# Reading mutations in a minibinder for an ABM domain protein

The target is an ABM domain-containing protein from Gammaproteobacteria.

Target sequence: MEKSKVSIYTFELNQGVSEEQLICASAQVDALLLRIDGFMYRSLTRIDGGQWQDIMYWNSEAARVRGNRIESSPAFDAFISLIDERTVSFQSNSIVTQVYPQMEVA

Starting minibinder: SREEQIRFYRAALEAIEERLKTASEKDRFRLERKRNGFSAMLAEALNGDEDEELDRPILPPGFKFPSLGAGEEEVMRAAERVLQ

Predicted structure:
Amino acid sequence: MEKSKVSIYTFELNQGVSEEQLICASAQVDALLLRIDGFMYRSLTRIDGGQWQDIMYWNSEAARVRGNRIESSPAFDAFISLIDERTVSFQSNSIVTQVYPQMEVA
Amino acid sequence: SREEQIRFYRAALEAIEERLKTASEKDRFRLERKRNGFSAMLAEALNGDEDEELDRPILPPGFKFPSLGAGEEEVMRAAERVLQ
Repeated sequence: MEKSKVSIYTFELNQGVSEEQLICASAQVDALLLRIDGFMYRSLTRIDGGQWQDIMYWNSEAARVRGNRIESSPAFDAFISLIDERTVSFQSNSIVTQVYPQMEVA
Repeated sequence: SREEQIRFYRAALEAIEERLKTASEKDRFRLERKRNGFSAMLAEALNGDEDEELDRPILPPGFKFPSLGAGEEEVMRAAERVLQ
């Protein structure tokens, strides 16, 4: 059985870019991700010192690679235009264990 | 058609590689992301089941694949419009 994957991007914003701008652009990227079979979860988080992490969970390596197709889209272009490309780092890890609360809240 | 998609994705990747030769630092980052995107779409088109409806990219209305032999700029303009 394929292992689930986590992708982690760490970055800083370009000078003059507000948190609100990033959040608005991120919402458009959410819409792209939700169409990808095997996409599980995304968290966009702040780190001290003005850094951000974009954390995405995939149910397989194949799903993570399928997710790369969003990177061709204009919505993704808009999102990354806010980011200082010199500060970007990426890692992808195999998930050894994971636990989720029951999601039957409705 | 799937064959038109494959031809286009390969052409887009070639055009992106050509642009990367002289790209600024900012353009390089964007182009590398585009390369990732088209690589993923190409892999899906090459490996997708023929009876799978999931291999259809979202194309803007009126989108036309560049003709065979289209120049780099024409291919890149088309590539920039995919998933609009």

All structures here are computer models of binder and target together, and all binding outcomes are predicted, not measured.

## 1. K26S, F29R, G37A and E72F

How does the starting binder respond to these four mutations together?

Result: Predicted binding is weaker, and the mutant cannot be placed reliably on the target. In binder helix 2, K26 had formed a salt bridge with target E85, while F29 lay against target I80, E85 and V88. Serine gives up the charge, and arginine is a poor substitute on a partly greasy surface. Binder G37 grazed the target and E72 made no lasting contact. No single mutation can be blamed.

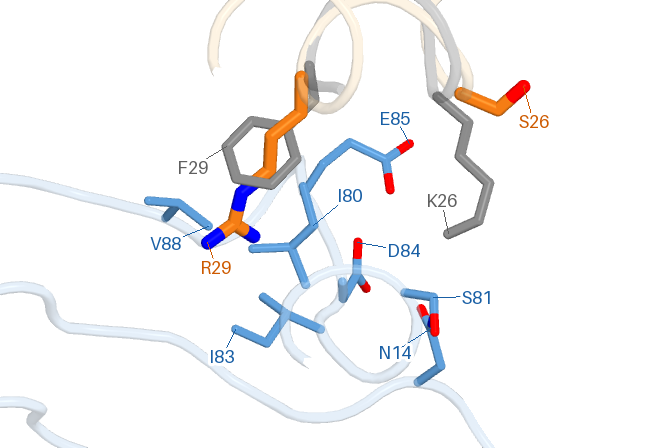
F29R and K26S, laid onto the earlier pose near target I80, E85 and V88, with old side chains gray, new ones orange and target residues blue. The close-ups each come from a single predicted structure, whose polar contacts are dashed; the text counts only contacts that most of the models share.

## 2. A40H

What happens when A40, in binder helix 2, becomes histidine?

Result: The mutation is predicted to be deleterious. Alanine rests against target N68 and R69, whereas the histidine mutant has no dependable docking. The ring may be too bulky for that spot.

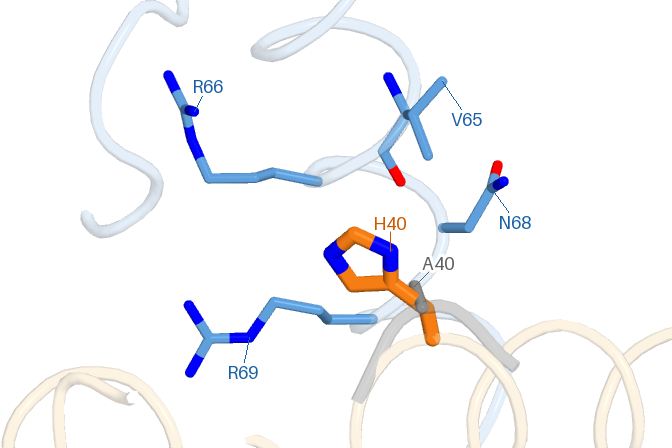
A40H beside target V65, R66, N68 and R69.

## 3. V82Q

What does glutamine do in place of V82, in binder helix 4?

Result: Predicted binding is much stronger, and this becomes the best design so far. Valine only skimmed target S72, S73 and P74, and glutamine keeps no regular contact. Elsewhere, binder E44 and I58 settle against target R69, and binder E25 no longer crowds the like charge of target E85. Binder R30 loses target D77, and I58 leaves target R35. Any benefit seems indirect, and these shifts do not clearly explain its size.

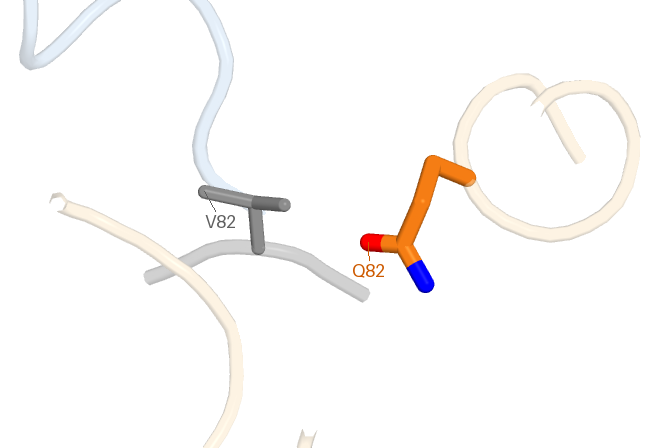
V82Q, with the old binder laid onto the new pose and no target residue near enough to draw.

## 4. E25S

With Q82 in place, how does serine fare at position 25 of binder helix 2?

Result: Predicted binding is much weaker, with no trustworthy model of the complex. E25 only brushed target E85, so its contacts do not explain the loss. Serine favors helices less than glutamate does, which might matter.

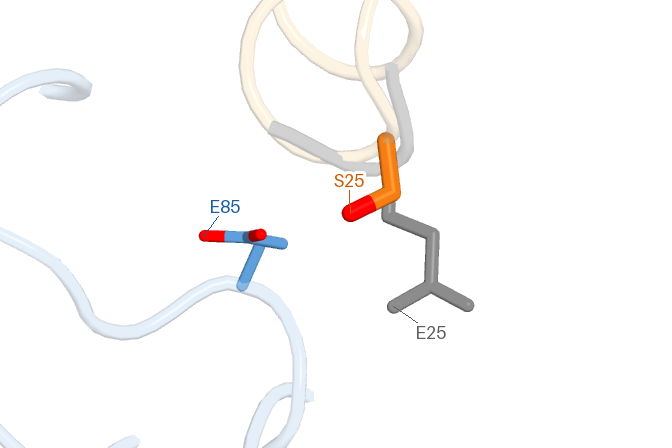
E25S next to target E85.

## 5. G37Y

What follows from replacing G37, in binder helix 2, with tyrosine?

Result: This is predicted to be strongly deleterious. Glycine lies just within reach of target N68, R69, E71 and S72, and the tyrosine mutant finds no convincing placement. Having no side chain probably lets the binder helix approach closely here, so light contact need not mean spare room.

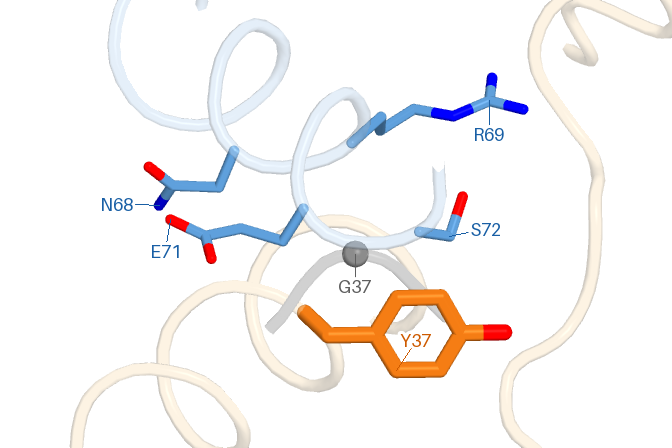
G37Y among target N68, R69, E71 and S72.

## 6. K34E, G37I, A40L and D55S

What do three mutations in binder helix 2 and one in helix 3 do together?

Result: The mutant's predicted binding is much weaker. Binder I37 touches target E71, and L40 extends alanine's reach to target V65 and R66, but the whole binder shifts. E34 loses lysine's salt bridge to target D77 and hydrogen bond to the target S72 backbone, and S55 loses a faint contact with target R35.

Binder R33 and N36 find new polar partners, while K26 stops resting on target E85 and R30 leaves target I80. New contacts evidently need not make up for disturbed ones, though the mutations' separate effects are unresolved.

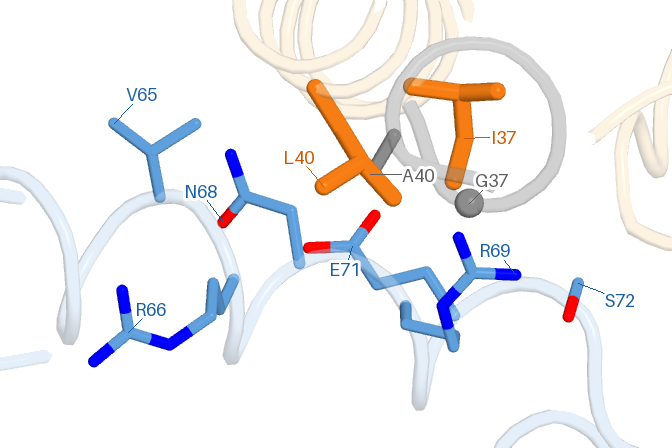
A40L and G37I with target V65, R66, N68, R69, E71 and S72.

## 7. F29Y, G37V, F38L and A40I

How does this set, all in binder helix 2, compare with the best design so far?

Result: Binding is predicted to be much weaker, and the docking becomes uncertain. Y29 adds a hydroxyl to the ring that met target I80, E85 and V88, and L38 replaces the ring that met target S72. V37 and I40 put branched side chains where small residues faced target N68 and R69. Crowding is plausible, but no mutation is isolated.

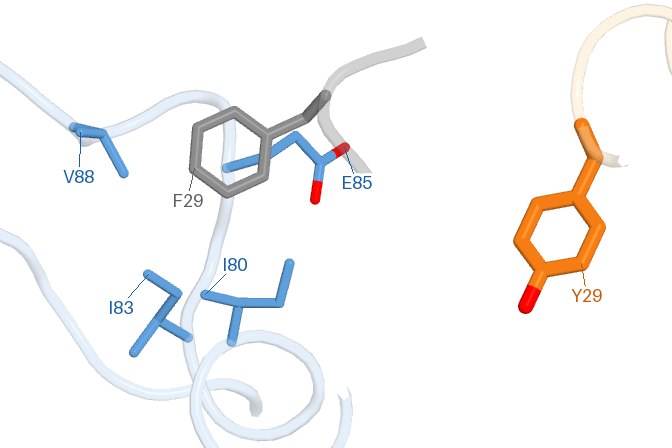
F29Y, laid onto the earlier pose beside target I80, I83, E85 and V88.

## 8. R33K

Does it matter which positive residue occupies position 33 of binder helix 2?

Result: The swap is predicted to be neutral, so arginine stays. Both side chains lie against target E71, F76 and I80. Lysine loses the salt bridge with E71 and gains a hydrogen bond to target Y9, suggesting that the bridge is replaceable.

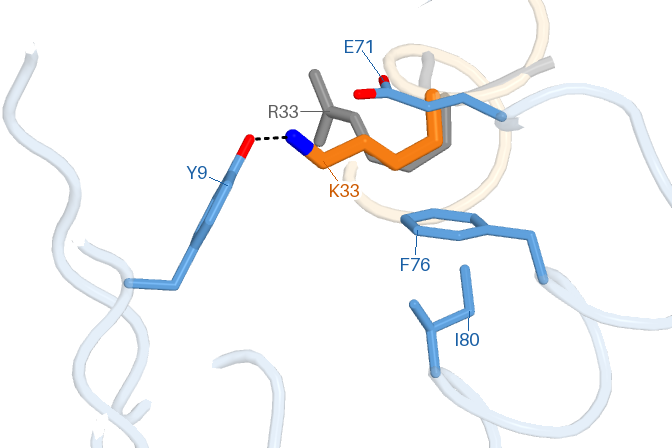
R33K with target Y9, E71, F76 and I80.

## 9. E25D

What if binder E25 is shortened to aspartate?

Result: Predicted binding is essentially unchanged, and E25 is kept. Either acid only grazes target E85, although binder E44 no longer rests on target R69 in the mutant. Aspartate is also a modest helix former, so helix preference alone hardly explains the serine result. The negative charge may matter, for reasons the contacts do not show.

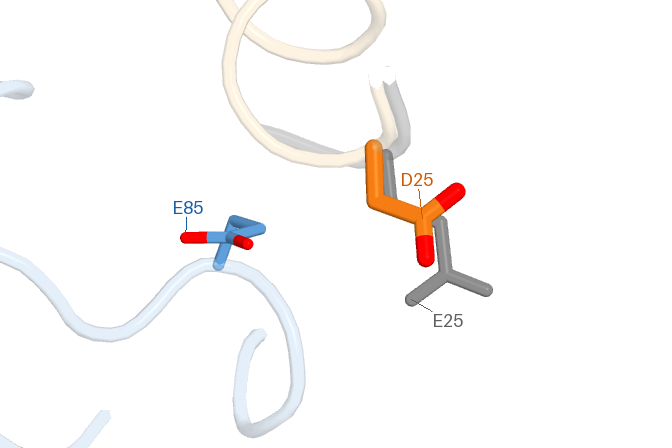
E25D next to target E85.

## 10. I58L

What comes of exchanging isoleucine for leucine at position 58, in binder helix 3?

Result: The exchange is predicted to be neutral and is not adopted. Leucine keeps isoleucine's contacts with target L32 and R69 and also reaches I70 and S73. Binder E53 and L54 engage target R35, while binder E44 meets target R66 but loses its salt bridge to R69. The changes may simply balance.

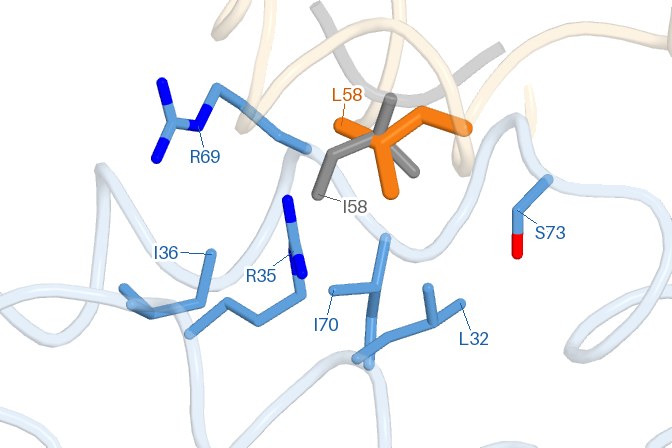
I58L amid target L32, R35, I36, R69, I70 and S73.

## 11. K34E

What does the binder's K34E mutation do on its own?

Result: Predicted binding is much weaker, and no reliable complex emerges. Lysine paired with target D77 and donated a hydrogen bond to the target S72 backbone. Glutamate can do neither and probably repels D77. This mutation could alone account for much of the loss in mutant 6.

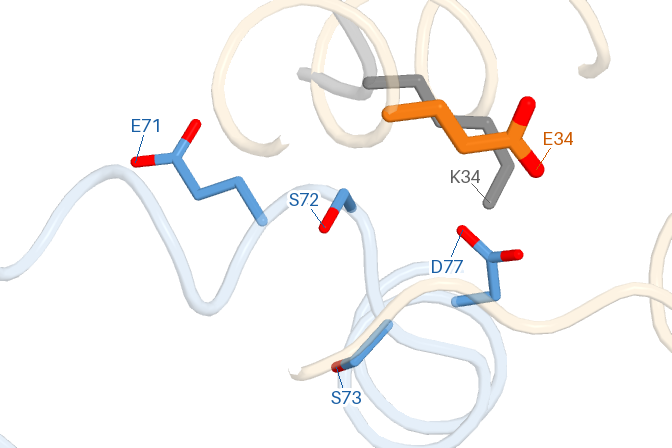
K34E, laid onto the earlier pose near target E71, S72, S73 and D77.

## 12. R33F

How does an aromatic ring fare at binder position 33?

Result: It is predicted to be beneficial, and R33F joins Q82 in the best design so far. Phenylalanine gives up the salt bridge with target E71 but still lies against E71, F76 and I80, and adds target Y9. With lysine neutral here, the inference is that this largely aromatic and aliphatic patch rewards nonpolar surface more than charge.

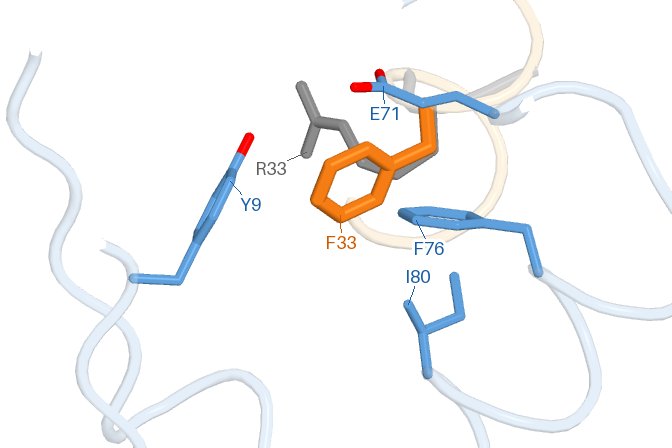
R33F with target Y9, E71, F76 and I80.

## 13. P57M

What happens when methionine replaces P57 in binder helix 3?

Result: Predicted binding is stronger, and M57 is carried forward. Proline's backbone hydrogen bond to target R35 gives way to methionine nestling against target L32 and R35. Binder L54 gains target R35 and R69, and I58 trades target L32 for S73. Binder R56 loses a backbone hydrogen bond to target R69, and P60 leaves target P74. A flexible, greasy side chain probably suits L32, and removing proline may let the helix resettle.

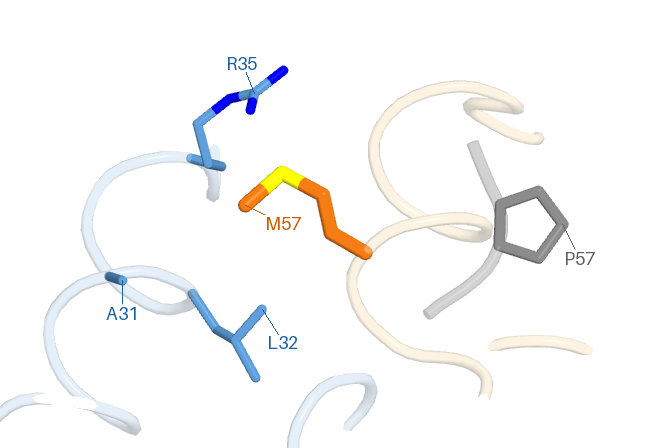
P57M near target A31, L32 and R35, with the old binder laid onto the new pose.

## 14. S24D, D55L, I58L and Q82V

What do these four binder mutations, one restoring the original valine, do together?

Result: The combination is predicted to be beneficial and becomes the best design so far. L55 drops aspartate's salt bridge to target R69, and L58 meets target L32 and R69 where isoleucine met R69 and S73. Loop position 24 and position 82 have no lasting target contact before or after.

Binder D51 gains a salt bridge to target R35, K34 leans on target S72, and L54 moves from target R69 to L32, while M57 leaves R35. Better coverage of L32 may help, but no mutation can take the credit, and I58L alone was neutral earlier. Q82 is evidently dispensable in this setting.

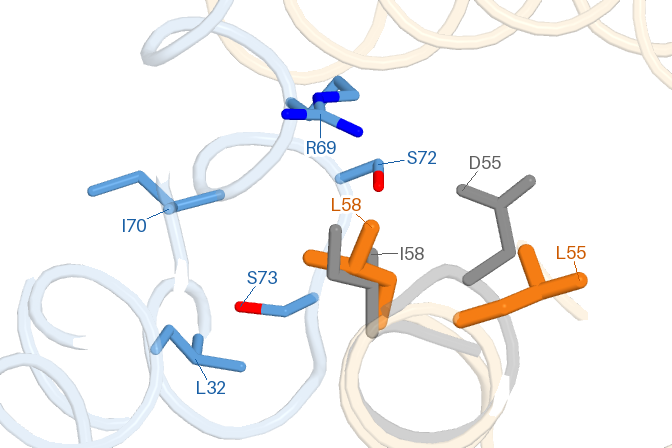
I58L and D55L with target L32, R69, I70, S72 and S73.

## 15. R30V

What is the effect of valine at position 30 of binder helix 2?

Result: Predicted binding stays about level, so R30 remains. Both residues touch target I80, suggesting that arginine contributes mainly its hydrocarbon stem. Binder K34 loses its hold on target S72, while binder E50 pairs with target R69 and L58 reaches target I70.

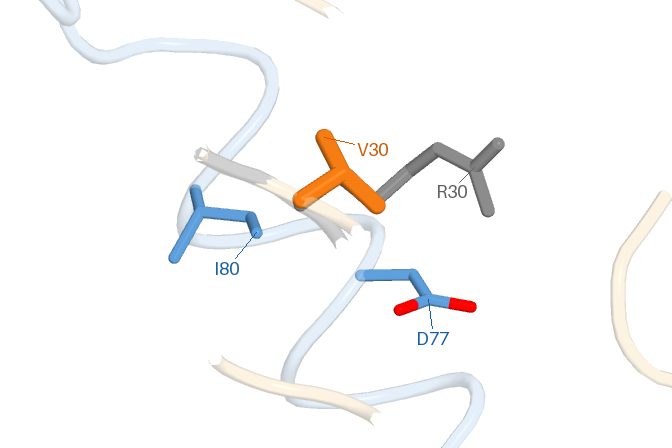
R30V beside target D77 and I80.

## 16. G37E

How does a charged residue fare at binder position 37?

Result: G37E is predicted to be strongly deleterious, leaving no credible docking. Glutamate would enter the narrow space by target N68, R69, E71 and S72, where R69 might attract it but E71 would repel it. Since tyrosine also fared badly, lack of room is the simpler inference.

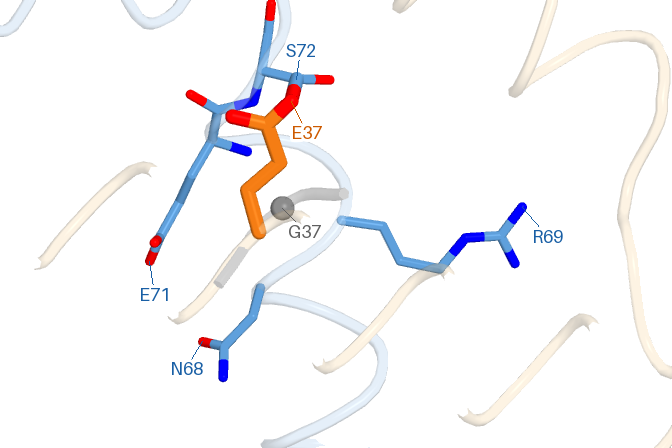
G37E among target N68, R69, E71 and S72.

## 17. E44R

What does reversing the charge of E44, in binder helix 2, do?

Result: Predicted binding is weaker, and E44 stays. Arginine still lies against target R69, but now sets positive charge beside positive charge, which is probably unfavorable. Binder L54 also loses target L32, although binder E53 pairs with target R35 and L58 reaches target I70.

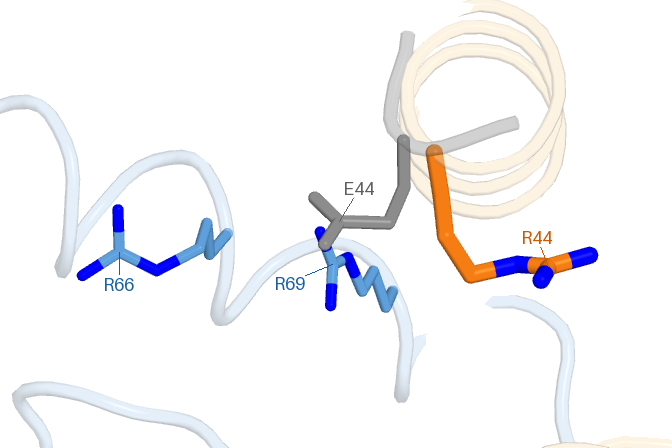
E44R beside target R66 and R69.

## What this target wants from a binder

The best design overall is mutant 14, which carries S24D, R33F, D55L, P57M and I58L relative to the start. Its modelled interface is confident and its predicted binding much stronger than the starting binder's.

Final sequence: SREEQIRFYRAALEAIEERLKTADEKDRFRLEFKRNGFSAMLAEALNGDEDEELLRMLLPPGFKFPSLGAGEEEVMRAAERVLQ

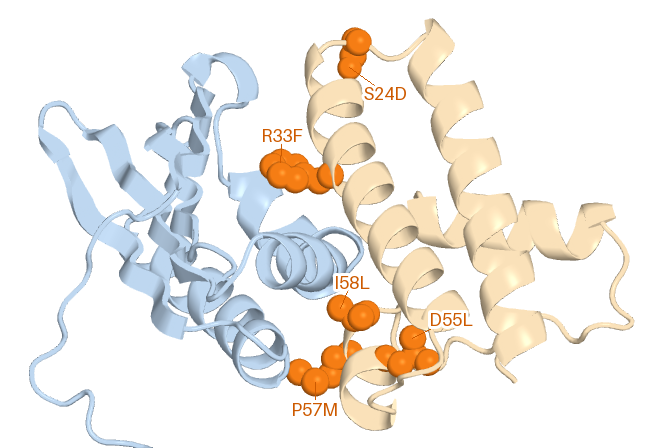
The whole final complex, with the target pale blue, the binder pale orange and side chains that differ from the start as orange spheres.

In binder helix 2, the predictions favor phenylalanine at 33 against target Y9, F76 and I80, lysine at 34 for target D77 and the S72 backbone, and glycine at 37. They prefer alanine to histidine at 40, glutamate to arginine at 44 beside target R69, and an acid to serine at 25, though that last preference is unexplained. Position 30 accepts arginine or valine against target I80. Binder K26 and F29, which meet the region around target E85, belong to the favored interface but are never tested singly.

In binder helix 3, the predictions favor methionine over proline at 57. Together with L54 and L58, it forms a nonpolar face over target L32, while nearby binder D51 pairs with target R35.

The changes to avoid, by these predictions, are added bulk at binder position 37, a large ring at 40, charge reversal at 34 or 44, and serine at 25.